# A minibinder for a Metallosphaera beta-lactamase domain protein

Target, a beta-lactamase domain protein from Metallosphaera: MSIARIAKGVYMVAGKTYGYLANSYLIESEDTFYLVDTGGNEQPTELLRNVLEIAKEKTKSMNVILTSCLRDAAAGAKFLVDMINARIIIHERDSTGLRMGSCAKEEYPATSPFMVIREKKTRLGNLEIIRSSSPTQGSIILRNNDSLFVGASRLTPFDPKIKYIFGLYEYKRY

Starting binder, 66 residues: DEEEDKKIFDELVKVIGEWSNGSLERKRELKPEILSIVKKLSPDALALFKFLMAFRKKFKKVMLSN

Backbone model:
């Protein structure tokens, strides 16, 4: 099955079409790939295959940004660390949930982050990262060009430059 | 068949995941199963597996050590 490119440099690598409870996206930004969330699946084999197909030999490492510690965002992080030495990135305020594998009364395999974000606003390459603090204290929103990655946050953009809002359960094109 | 290749590759990934989380005894039991699945891979799936192995140097070392 072909992998869906849903915006410039953005691929959906997990969602309902793969039998997943939540969406996950792969961002190609310059020479770097960022996987956003893990599809709400503790063993996301289809997600991993999709990522490998897109990345191929273009990268030697895989960055995984978790928009929150919610199970629907973070459940596959341990599997990806085990399988591809994934570099897990999460906000400090949600990092305990990831390390314990427990967040918002849901459990999943625990892992340690490679990197924690401590700021309310920062950058990771060309990605802007903003702590939204909703629904969890360490929830973040990512911006890559005209795309927002909002996790479980509910947003209606009023910025005319935003063309896409990519969430855990749906995405919208404006 | 492209769908069969994906099925075999996905099975391989699941068994490697079980290997990664297993005791030393379980790892020993799973090694021949993993090697058997690798032999079933098409050339395209094998290339993808080799790319996966580039991320997993420790796993590759153990599988080659007999």
């Amino acid at each position: 099955m072909s992998i869906a490119r849903i915006a410039k440099g953005v691929y959906m690598v997990a969602g309902k079409t793969y039998g997943y409870l939540a969406n996950s996206y792969l961002i190609e930004s310059e020479d770097t790939f960022y996987l956003v969330d893990t599809g709400g699946n503790e063993q996301p084999t289809e997600l991993l295959r999709n990522v490998l197909e897109i990345a191929k030999e273009k990268t030697k490492s895989m960055n995984v940004i978790l928009t929150s510690c919610l199970r629907d965002a973070a459940a596959g992080a341990k599997f990806l660390v085990d399988m591809i030495n994934a570099r897990i990135i999460i906000h400090e305020r949600d990092s305990t949930g990831l390390r314990m594998g427990s967040c918002a009364k849901e459990e999943y395999p625990a892992t340690s982050p490679f990197m924690v974000i401590r700021e309310k606003k920062t950058r990771l390459g060309n990605l802007e990262i903003i702590r939204s603090s909703s629904p969890t204290q360490g929830s973040i929103i990512l911006r890559n060009n005209d795309s927002l990655f909002v996790g479980a946050s509910r947003l209606t953009p009023f910025d005319p430059k935003i063309k896409y809002i990519f969430g855990l359960y749906e995405y919208k094109r404006y | 068949d492209e769908e069969e290749d994906k099925k075999i590759f996905d099975e391989l990934v699941k068994v490697i995941g079980e290997w990664s989380n297993g005791s030393l005894e379980r790892k020993r039991e799973l090694k021949p199963e993993i090697l058997s699945i690798v032999k079933k891979l098409s050339p395209d799936a094998l290339a993808l597996f080799k790319f996966l192995m580039a991320f997993r140097k420790k796993f590759k070392k153990v599988m080659l050590s007999n």

The site centers on two helical stretches of the target, roughly T45 to A55 and F79 to I84. Hydrophobic L52, F79, M83 and I84 are bordered by charged residues, including E46, R49 and D82. The binder meets this surface with helix 1, helix 3 and the loop that follows.

All structures and binding effects here come from computation, not experiment. Each mutant is made from the baseline, the best design so far, and compared with it.

## Positions across the three helices

Should I to L at position 37 be adopted, the target is predicted to be held about equally tightly. Neither side chain makes a lasting target contact from this spot in helix 2, and the baseline keeps I37.

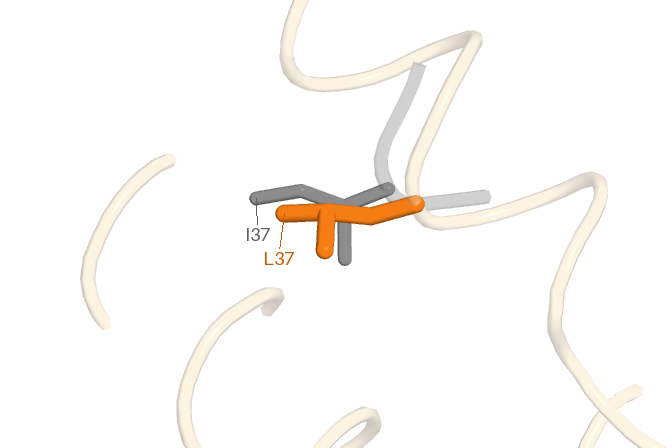
I to L at position 37, with the old side chain gray and the new one orange; target residues, blue in the close-ups, are too distant to appear. Only one of the repeated predictions is pictured each time, with dashes for its possible hydrogen bonds; a bond that most other predictions lack is treated as absent in the text.

With F to H at position 55, predicted binding trails the baseline's. From helix 3, F55 lies against target L52, K60, S61 and I84, and makes a backbone hydrogen bond to target N85. The mutant has no reliable placement, perhaps because a smaller, polar ring suits this largely hydrophobic patch poorly.

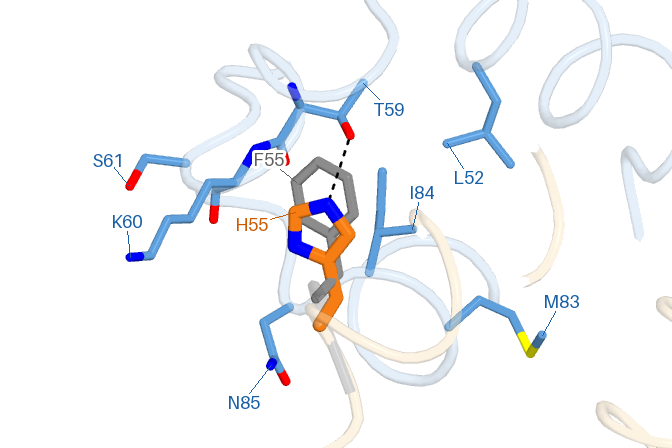
F to H at position 55, with target residues including L52, K60, S61 and I84.

After K to R at position 14, the binder is expected to hold on about as tightly as the baseline. K14 in helix 1 touches target T45. The arginine loses that contact, while binder V13 picks up target M83. The change is not kept.

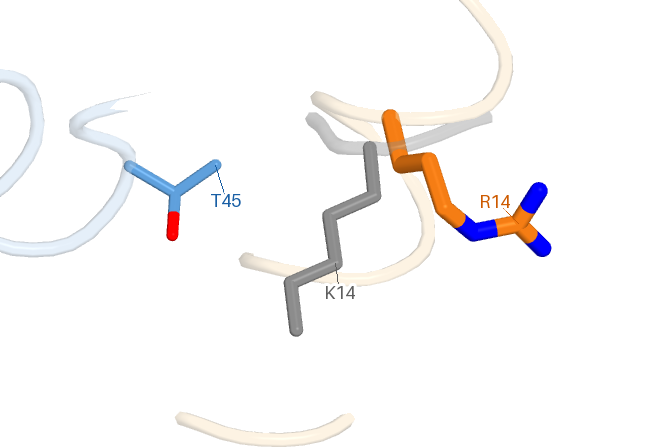
K to R at position 14, with target T45.

## Facing target L52 and M83

The mutant with F to L at position 9 underperforms the baseline in predicted binding. F9 in helix 1 rests against target R49 and L52. With leucine no dependable complex emerges, suggesting that hydrophobicity alone is not enough here.

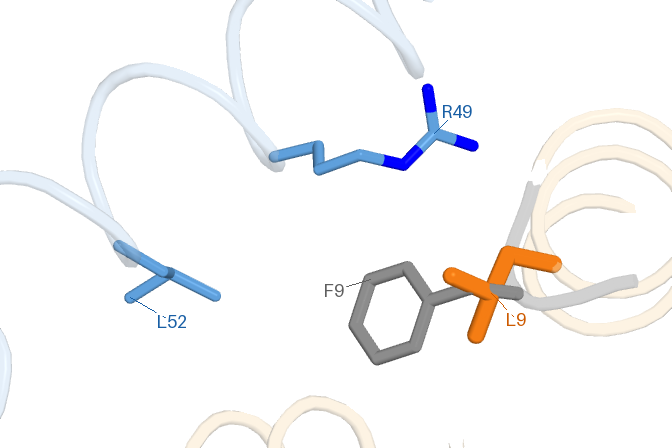
F to L at position 9, with target R49 and L52.

With F to M at position 9, the target is predicted to be held more weakly. Again the binder's placement is uncertain. Methionine is long and flexible, but probably cannot reproduce the flat surface that F9 presents to target R49 and L52.

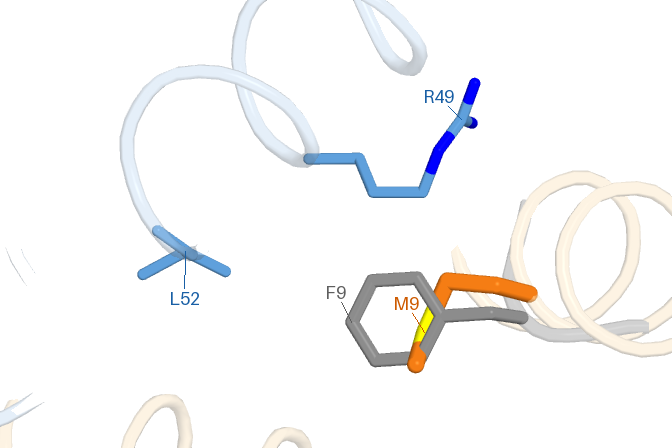
F to M at position 9, overlaid on the earlier design's pose, with target R49 and L52.

Computed binding for R to F at position 56 falls short of the baseline's. R56, in the loop after helix 3, hydrogen-bonds to the backbone of target D82 and lies against target M83. A phenyl ring cannot supply that bond, which may be why the mutant finds no convincing pose.

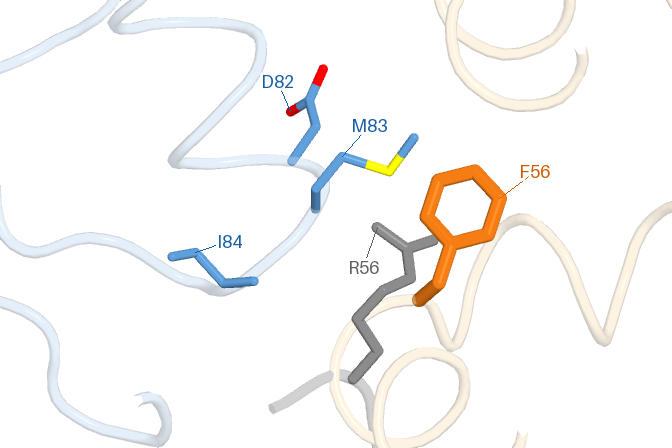
R to F at position 56, with target D82, M83 and I84.

After F to N at position 55, the binder is predicted to grip more loosely than the baseline. Like histidine, asparagine leaves the complex poorly defined. Both results suggest that the patch around target L52 and I84 needs a large nonpolar partner.

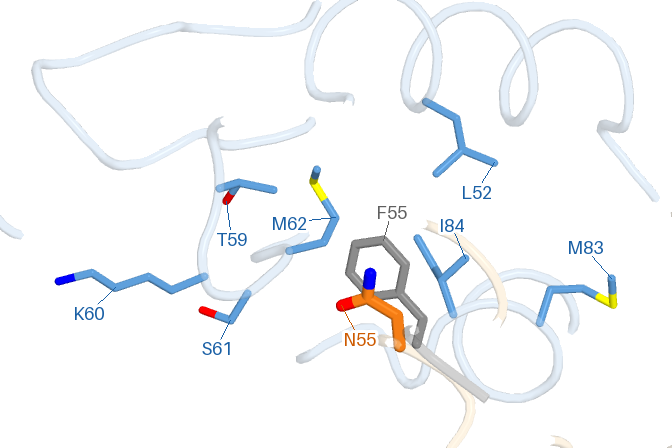
F to N at position 55, with target residues including L52, K60, M62 and I84.

The mutant with L to R at position 48 does worse than the baseline in modelled binding. Binder L48 in helix 3 contacts target L52 and E53. Arginine could in principle pair with E53, but no trustworthy pose results, and losing nonpolar cover over target L52 is a plausible cause. The starting design remains the baseline.

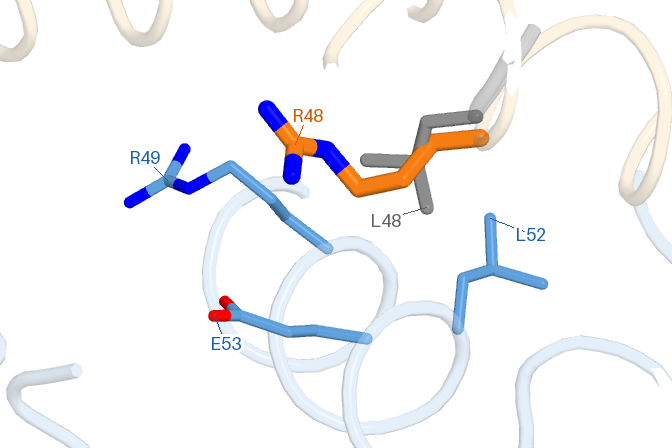
L to R at position 48, with target R49, L52 and E53.

With V to L at position 13, the target is predicted to be held far more tightly. V13 in helix 1 touches target T45 and F79. Leucine keeps T45 and trades F79 for target L48 and M83, while binder N21 gains a hydrogen bond to target K78. The longer side chain probably fills the hydrophobic space between the two target helices better. This mutant becomes the baseline.

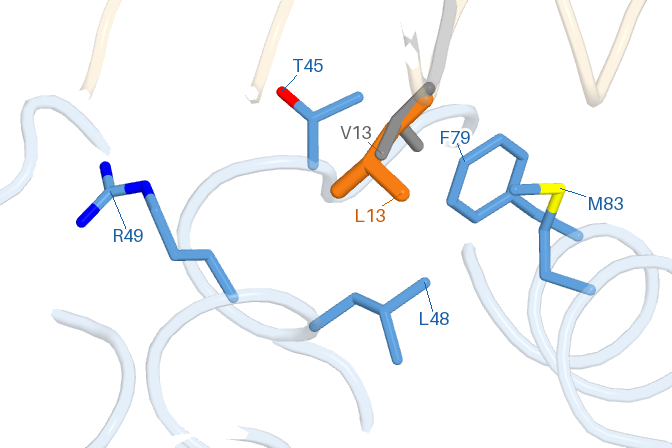
V to L at position 13, with target T45, L48, R49, F79 and M83.

Predicted binding with F to T at position 51 surpasses that of the new baseline. F51 in helix 3 contacts target L52, A55, K56 and E57, and threonine keeps all but E57. Elsewhere, binder K6 gains a salt bridge to target E46 and no longer crowds the like-charged target R49. Binder S20 settles against target D82, hydrogen-bonding to its backbone.

Some packing is lost, between binder D10 and target R49 and between binder L52 and target M83. Even so, the smaller side chain may let the whole binder seat more favorably. T51 joins L13 in the baseline.

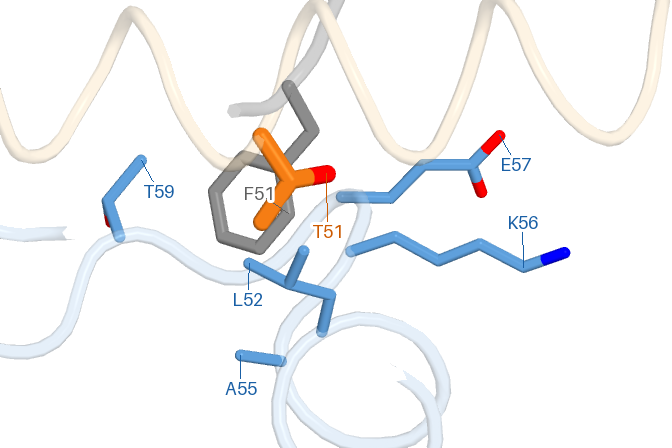
F to T at position 51, with target L52, A55, K56, E57 and T59.

## Helix 1 and its adjoining loop

After S to D at position 23, the binder is expected to hold on about as tightly as the baseline. Neither residue engages the target consistently from this loop, so the added charge has no evident partner there. S23 stays.

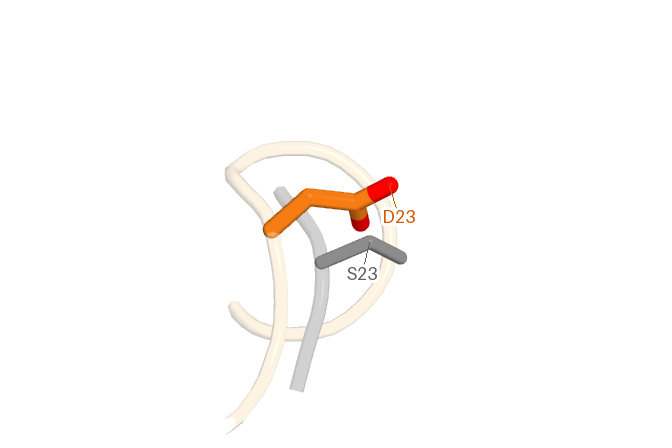
S to D at position 23, with no target residue close enough to draw.

The mutant with I to R at position 16 falls far below the baseline in predicted binding. I16 in helix 1 sits against target M83, and with arginine no reliable pose is found. Forcing a long, charged side chain against that nonpolar surface is probably costly. The baseline keeps I16.

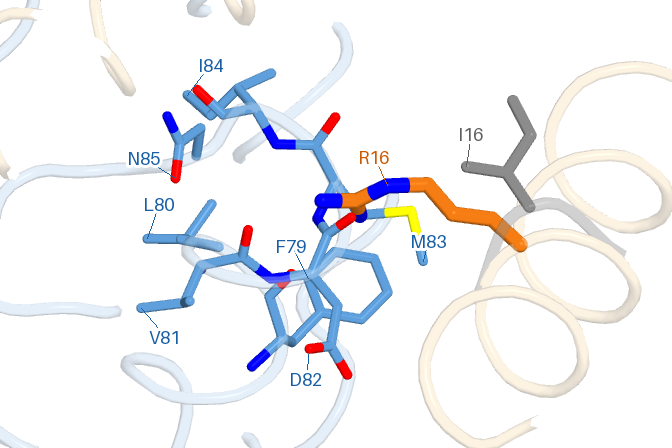
I to R at position 16, overlaid on the earlier design's pose, with target F79 through N85.

With I to T at position 8, the target is predicted to be held about equally tightly. Although next to binder F9 in helix 1, this position has no persistent target contact with either side chain. The change is not carried forward.

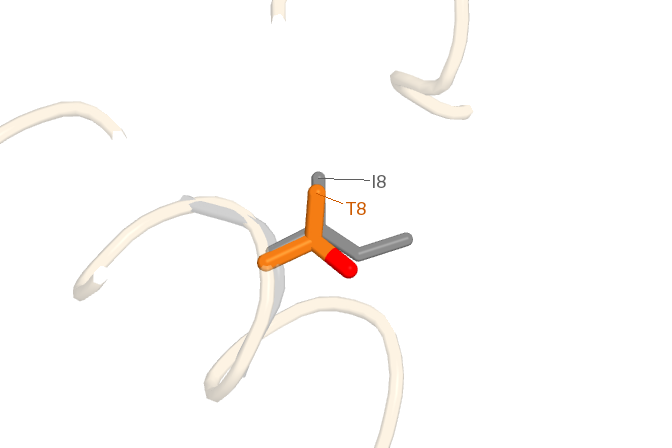
I to T at position 8, with no target residue close enough to draw.

## Around target D82, R49 and K56

Computed binding with R to N at position 56 exceeds the baseline's. R56 hydrogen-bonds to the backbone of target D82 and, in this baseline, touches target M83, I84 and N85. Asparagine gives up N85, keeps the rest and adds a hydrogen bond to the backbone of M83. Binder L52 regains target M83, and binder S20 shifts its hydrogen bond from the backbone of target D82 to the side chain.

A short amide seems well suited to the exposed backbone at the end of this target helix, consistent with the poor showing of phenylalanine here. N56 enters the baseline.

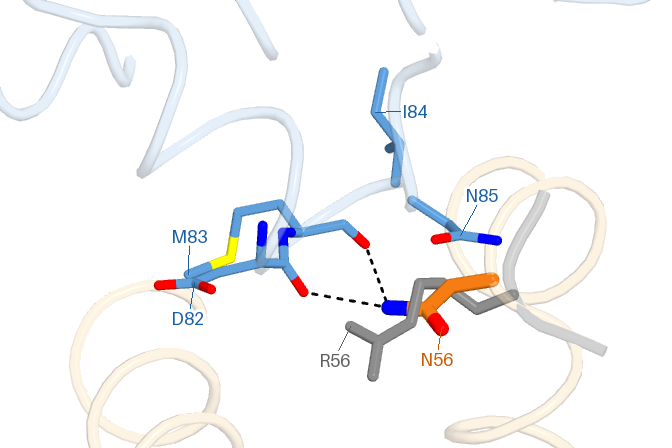
R to N at position 56, with target D82, M83, I84 and N85.

After F to Y at position 9, the binder is predicted to hold on far more loosely than the baseline. F9 now contacts only target L52, and tyrosine touches both L52 and R49. However, binder D10 loses target T45, binder S20 loses its hydrogen bond to target D82, and binder L52 loses target M83. The added hydroxyl may disturb how the binder seats. Together with leucine and methionine, this suggests a close fit to phenylalanine, which stays.

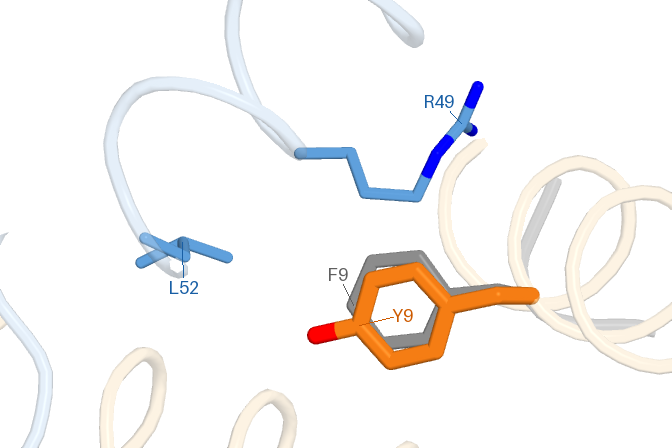
F to Y at position 9, with target R49 and L52.

The mutant with A to Q at position 47 performs like the baseline in predicted binding. A47 in helix 3 has no lasting target contact, whereas glutamine reaches target K56 and hydrogen-bonds to target E57. These new contacts bring no clear gain, possibly because exposed polar groups are already well satisfied by water. A47 stays.

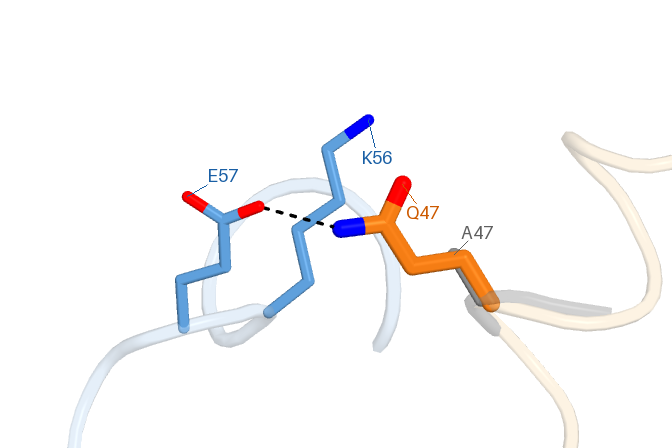
A to Q at position 47, with target K56 and E57.

## What the target wants

The best design combines V to L at position 13, F to T at position 51 and R to N at position 56. It is predicted to bind far better than the start, with a confidently modelled interface.

Final binder: DEEEDKKIFDELLKVIGEWSNGSLERKRELKPEILSIVKKLSPDALALFKTLMAFNKKFKKVMLSN

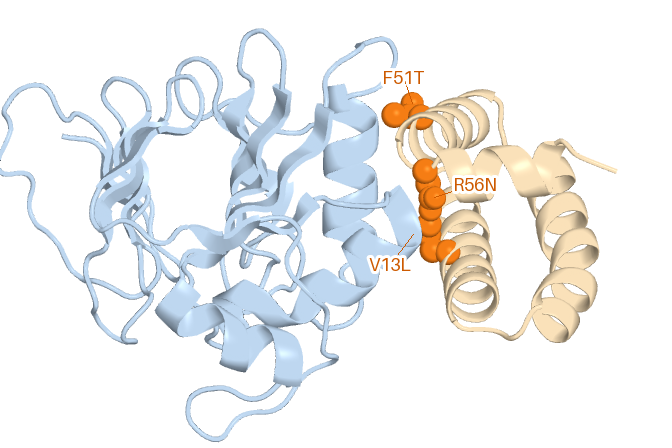
The final complex, with the target pale blue, the binder pale orange and the side chains that differ from the start as orange spheres.

The predictions favor a hydrophobic center. Binder F9, L48 and F55 cover target L52, with F55 also reaching target M62 and I84. Binder L13 and I16 cover target M83, and binder L52 bridges the two patches. Leucine is preferred to valine at position 13, and the smaller threonine to phenylalanine at position 51.

Around that center, the predictions favor polar partners, notably a short hydrogen-bond donor at position 56 for the backbone of target D82 and M83. Binder K6 and D10 pair with target E46 and R49, while binder S20 and N21 bond to target D82 and N21 also to K78, though none of these four is varied here.

The changes tried at binder positions 8, 14, 23, 37 and 47 make little predicted difference. Those to avoid, on these predictions, are arginine at 16 or 48, histidine or asparagine at 55, phenylalanine at 56, and leucine, methionine or tyrosine at 9.